Target, Spore-associated protein A from Actinomycetes: MALTKGTVYLTYNSATGKNCVVTVRNSSGAALYMTAEVAVADTYPNSNVQDVGFYTSYAGPVYVNAAGKCVAWGGNIDYSGRWNGRSNCG

Starting minibinder, 88 residues: RDLYELLKNADPDELQAAFVIYFVEKANERLGDNPSEEQREKAYDLLMDALEKLEEDAEKNGGEAALKAFYSDRKKWEAFADKYVKKL

A model of the two together, with the target as the first chain:
Amino acid sequence: MALTKGTVYLTYNSATGKNCVVTVRNSSGAALYMTAEVAVADTYPNSNVQDVGFYTSYAGPVYVNAAGKCVAWGGNIDYSGRWNGRSNCG
Amino acid sequence: RDLYELLKNADPDELQAAFVIYFVEKANERLGDNPSEEQREKAYDLLMDALEKLEEDAEKNGGEAALKAFYSDRKKWEAFADKYVKKL
Repeated sequence: MALTKGTVYLTYNSATGKNCVVTVRNSSGAALYMTAEVAVADTYPNSNVQDVGFYTSYAGPVYVNAAGKCVAWGGNIDYSGRWNGRSNCG
Repeated sequence: RDLYELLKNADPDELQAAFVIYFVEKANERLGDNPSEEQREKAYDLLMDALEKLEEDAEKNGGEAALKAFYSDRKKWEAFADKYVKKL
């Protein structure tokens, strides 16, 4: 999921059944407001796991066990962010 | 923060996250500051291809234990990531 200053990555680990989100800047540098967030879509916001801070390179990783369920996920860099409320419904 | 802090506990999820962050940072280094949308999409697809190949190989070679062993060998997974990143 492309942001103005980087990209949000959603990955899956079959060894654990967990989804992972990291938000990575195009270029590292002075600290910027950054978030990485992931949830089971049907139980958002209660299932939401987030990393929020001022970071030089990346936010996250954050994880949720959403095997067989839809995922909600997103992230922010420098107050410019995107959110996908329903994906990977499998 | 230092991506290598994720390697301390030998946690399979943290080890994969370190691989992902390394892959992406190397891809960004290769693409420069203003990659096209097509270049960003290709880097994403290469990451997904690399992860899929690791999952397939692990399934044939011991499953979770094989994945954990692979991600615990930093030189091996860096070399594996570099091989895919070079396709950009």

The site is a face of target strands bordered by loops. Binder helix 1 lies over target Tyr9, Thr11, Val22 and Tyr58, helix 2 runs from target Ala2 to Ser14, and the binder's first residue reaches target Asp51. All structures here are predicted, and every binding outcome is computed from them, not measured.

Problem. How does R1K + L47M + M48V compare with the starting design?

Solution. It ranks about the same and is not adopted. Binder Lys1 keeps arginine's salt bridge to target Asp51 but loses the hydrogen bond to target Tyr55. In helix 2, Met47 only grazes target Tyr9, which leucine packed against, and Val48 gives up a marginal contact.

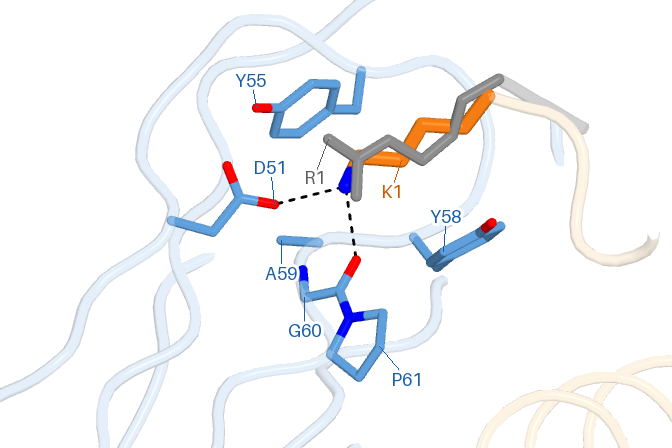
R1K near target Asp51, Tyr55 and Tyr58, with the old side chain gray, the new one orange and target residues blue. Dashes in these pictures mark polar contacts in a single prediction; the text counts only contacts that most of the models share.

Problem. What does I21L + R40K do?

Solution. It is predicted to be advantageous and becomes the working design. Leu21 in helix 1 packs against target Val22 and Tyr58, as isoleucine did. Lys40 in helix 2 keeps the hydrogen bond to the target Leu3 backbone but lets go of target Gly6 and Ala2. Binder Glu14, Pro35 and Glu37 gain packing, while Glu25 and Asp33 lose hydrogen bonds. Neither change can be credited alone.

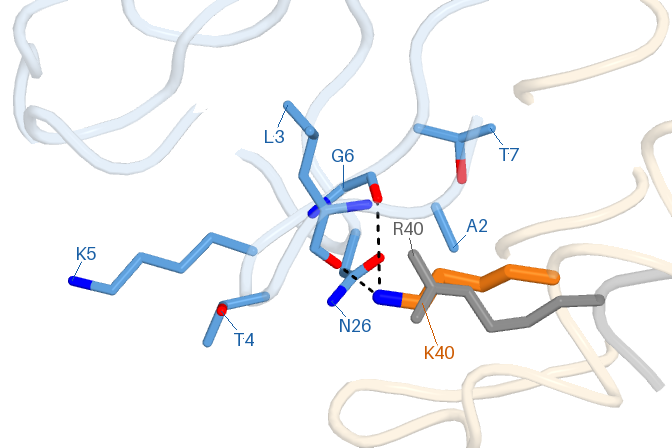
R40K beside target Ala2, Leu3 and Gly6.

Problem. How does L47M fare by itself?

Solution. It ranks lower. Binder Met47 packs against target Thr11 as well as Tyr9, but binder Arg1 and Glu14 lose contacts elsewhere. Branched leucine may suit this strand surface better than flexible methionine, although the change was tolerated earlier alongside others.

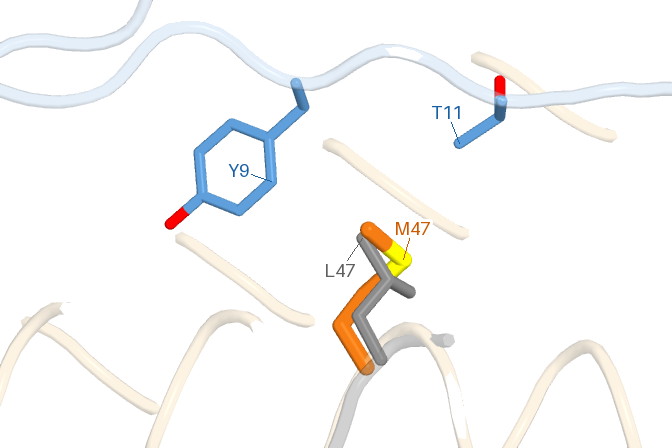
L47M with target Tyr9 and Thr11.

Problem. What follows from E64Y + K68E in helix 3?

Solution. The pair is predicted to be tolerated, and the working design stays. Binder Tyr64 extends its packing from target Ala15 to Ser14, while Glu68 slips back from Ala15 and binder Leu67 loses both residues. The gain and losses may offset each other.

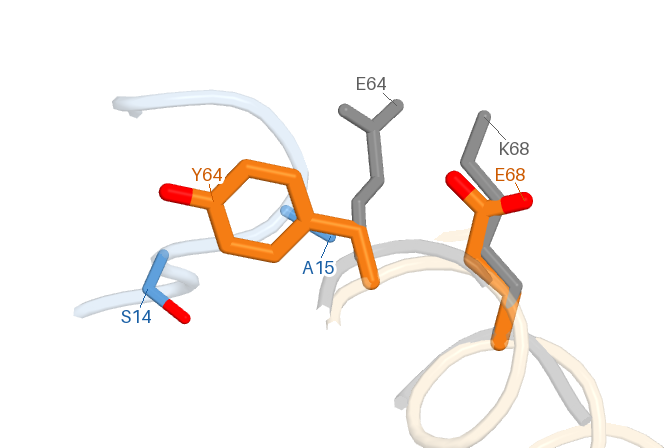
E64Y + K68E at target Ser14 and Ala15.

Problem. Does D2M make a difference?

Solution. The ranking hardly moves, and the change is not kept. In the binder's opening loop, Asp2 uses its backbone to hydrogen-bond with target Tyr58, whereas Met2 merely brushes that residue. The bond appears dispensable.

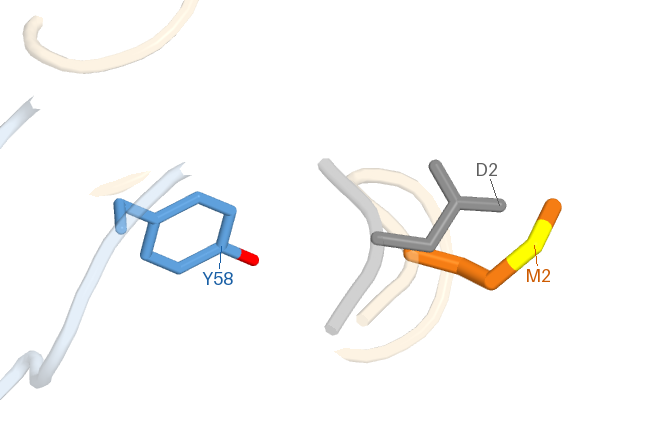
D2M next to target Tyr58.

Problem. What is expected of V24I + N28H in helix 1?

Solution. It is a much poorer predicted binder. Ile24 still packs against target Tyr9 and Val24, and His28 bonds to the backbone of target Asn26 where asparagine bonded to that of Arg25. Binder Pro35, Glu37 and Lys40 all lose contacts. The added bulk may push this end of the binder away, but either change could be responsible.

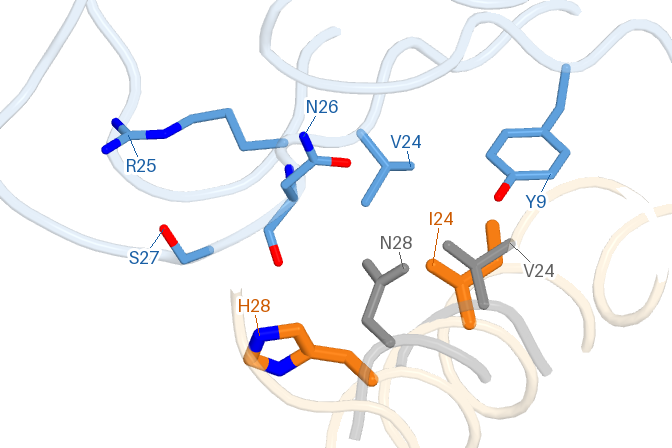
V24I + N28H with target Tyr9, Val24, Arg25 and Asn26.

Problem. Where does K40H rank?

Solution. It falls below the working design. Binder His40 packs against target Ala2 and hydrogen-bonds to target Thr7, but drops the bond to the target Leu3 backbone. A shorter, mostly neutral ring probably serves that backbone less well than lysine's long, charged arm.

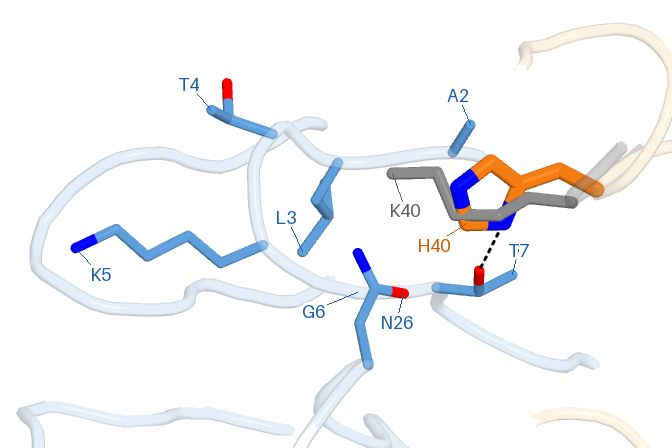
K40H near target Ala2, Leu3 and Thr7.

Problem. What is the effect of L6M + E55L + E64Y?

Solution. The predicted effect is strongly negative. Binder Met6 loses leucine's packing on target Pro61. Leu55 in helix 2 cannot make glutamate's hydrogen bonds to target Ser14, and Tyr64 has no lasting contact. Since E64Y was tolerated in another pairing, suspicion falls on the other two changes.

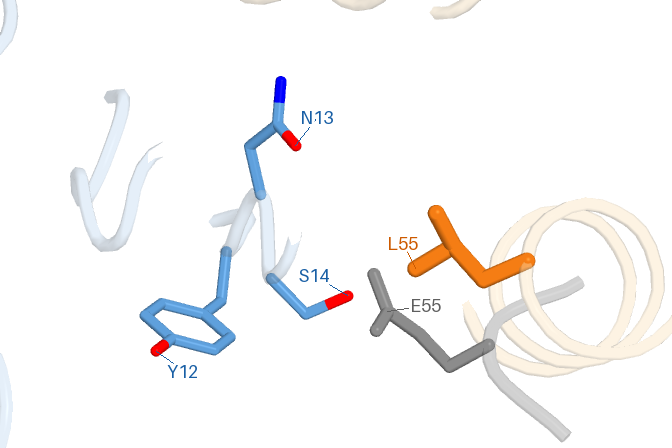
E55L beside target Asn13 and Ser14.

Problem. How does D2I compare?

Solution. It ranks level with the working design, which is retained. Binder Ile2 preserves the backbone hydrogen bond to target Tyr58. With methionine also tolerated, the side chain here seems to matter little.

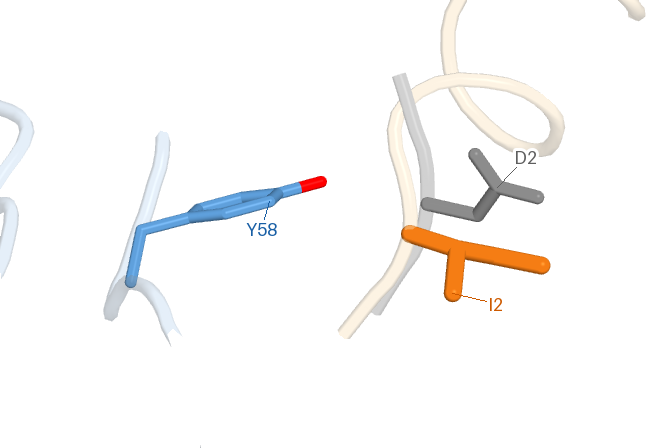
D2I next to target Tyr58.

Problem. What comes of L3P + L7N + L54A?

Solution. This variant ranks higher and is the new working design. Binder Pro3 grazes target Ser57 where leucine grazed Tyr58, and positions 7 and 54 have no stable target contact before or after. Binder Arg1 gains hydrogen bonds through its backbone to target Thr56, Ser57 and Tyr58, while losing the one to Tyr55. Proline may stiffen the opening loop in a useful shape, though its effect is not isolated.

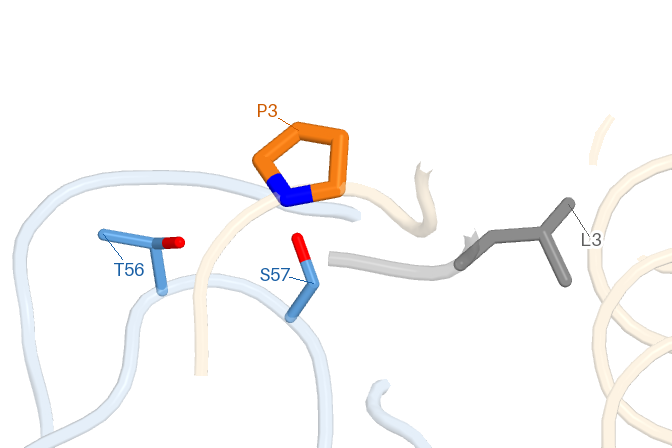
L3P near target Thr56 and Ser57, with the old binder laid onto the new pose.

Problem. How does R1N + K40L fare?

Solution. It is expected to hurt considerably. Binder Asn1 replaces the salt bridge to target Asp51 with a hydrogen bond and loses the backbone bonds to target Thr56, Ser57 and Tyr58. Leu40, whose side chain cannot donate a hydrogen bond, leaves the target Leu3 backbone. Each change removes a positive charge, and their costs cannot be separated.

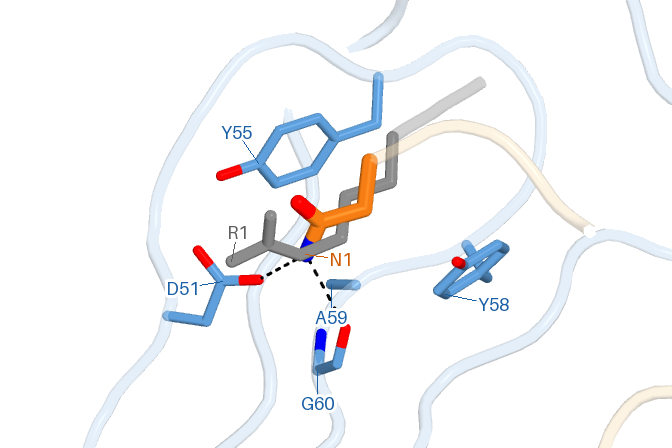
R1N with target Asp51, Tyr55, Tyr58 and Gly60.

Problem. What does Y4L + A17G + Y44F do?

Solution. It ranks far lower. Binder Leu4 loses a faint contact with target Tyr58. Gly17 trades alanine's packing on target Pro61 for a backbone bond to target Tyr63, and may loosen helix 1. Phe44 in helix 2 still packs against target Tyr9 but lacks the hydroxyl to bond with the target Leu10 backbone. Any of these could contribute.

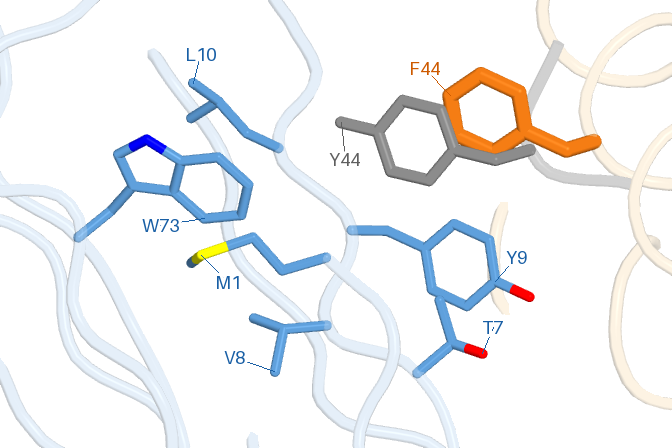
Y44F beside target Tyr9 and Leu10.

Problem. What is predicted for K40F + K68E?

Solution. The pair is predicted to be severely damaging. Binder Phe40 only skims target Thr7 and makes no bond to target Leu3, while Glu68 leaves target Ala15. Binder Pro35, Glu37 and Tyr44 also lose contacts. K68E was tolerated in an earlier pairing, so the nonpolar ring at 40 is the likelier cause.

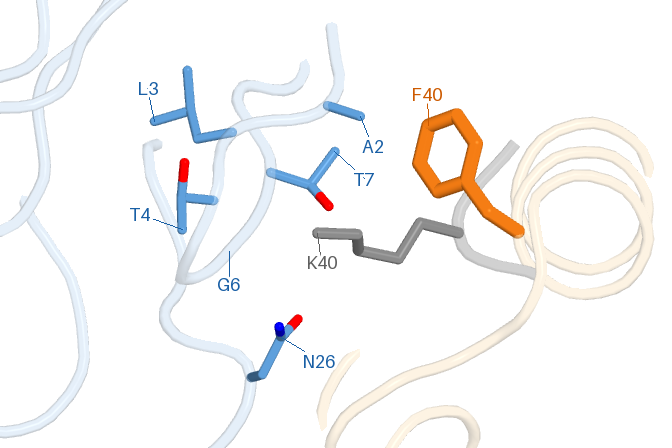
K40F near target Leu3 and Thr7.

Problem. Does F80L in helix 4 matter?

Solution. It gives a better predicted binder and is carried forward. Neither side chain at binder position 80 makes steady contact with the target, and binder Glu55 even loses its bond to the target Ser14 backbone. The contacts do not explain the gain, which might come from packing within the binder.

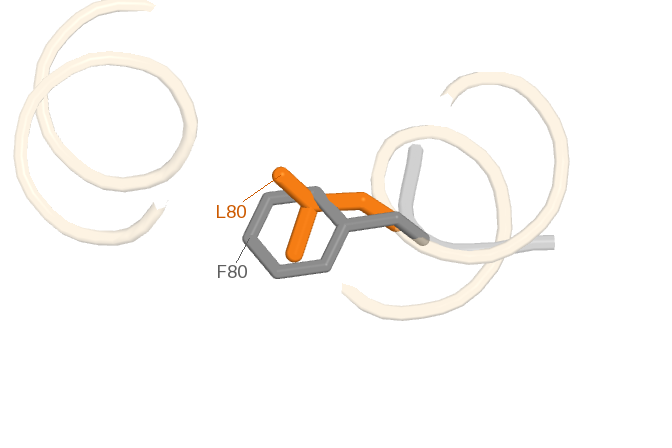
F80L, with no target residue close enough to be drawn.

Problem. How does R1M rank?

Solution. Its predicted effect is negative. In the current working design, binder Arg1 no longer pairs with target Asp51, but it packs against target Tyr58 and hydrogen-bonds to the target Gly60 backbone. Met1 holds neither contact, suggesting that a long side chain needs a polar tip to stay in place here.

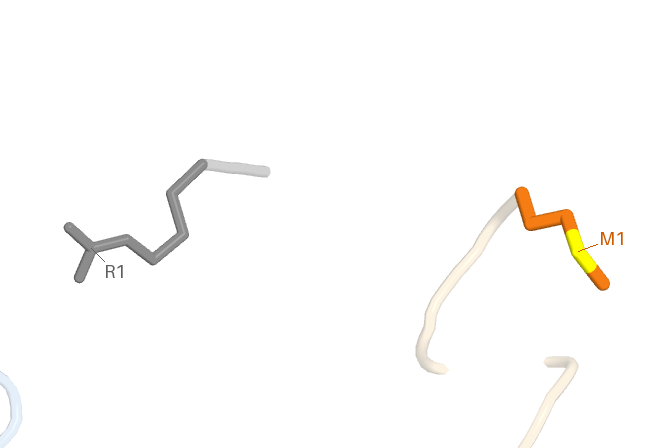
R1M, with the old binder laid onto the new pose and no target residue close enough to be drawn.

Problem. What happens with L21G?

Solution. It ranks far below the working design, and no reliable bound arrangement is predicted. Binder Leu21 packs against target Val22 and Tyr58. Glycine has no side chain to cover that hydrophobic patch and also favors helices poorly, so it probably undermines both packing and helix 1.

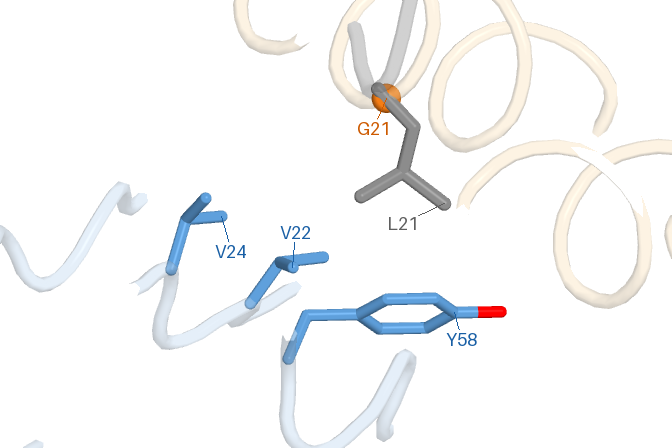
L21G with target Val22, Val24 and Tyr58.

The best design overall carries L3P + L7N + I21L + R40K + L54A + F80L. It ranks far above the start, and its interface is predicted with confidence.

Final sequence: RDPYELNKNADPDELQAAFVLYFVEKANERLGDNPSEEQKEKAYDLLMDALEKAEEDAEKNGGEAALKAFYSDRKKWEALADKYVKKL

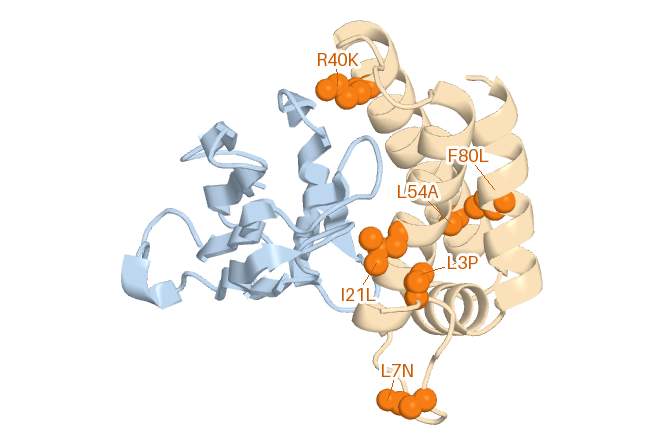
The final complex, with the target pale blue, the binder pale orange and side chains that differ from the start as orange spheres.

Against this target, the predictions favor a hydrophobic center with hydrogen bonds around it. Binder position 21 wants a branched aliphatic side chain over target Val22 and Tyr58. Binder Val24, Tyr44 and Leu47 gather on target Tyr9, with leucine preferred to methionine at 47.

At the edges, the predictions favor long, positive donors: arginine at binder position 1 (lysine was tolerated) for target Tyr58 and Gly60, and lysine at 40 for the target Leu3 backbone. Binder Asp13 and Gln16 supply polar contacts around target Asn13, although neither was varied. Binder Ala17, Val24, Asn28, Tyr44 and Glu55 are worth keeping, on the weaker evidence of grouped changes. Binder positions 2, 64 and 68 appear more permissive, and residues away from the interface, such as 80, can still improve predicted binding.

The predictions argue against glycine in helix 1, histidine or nonpolar side chains at 40, methionine at 1, and adding bulk at 24 and 28 together.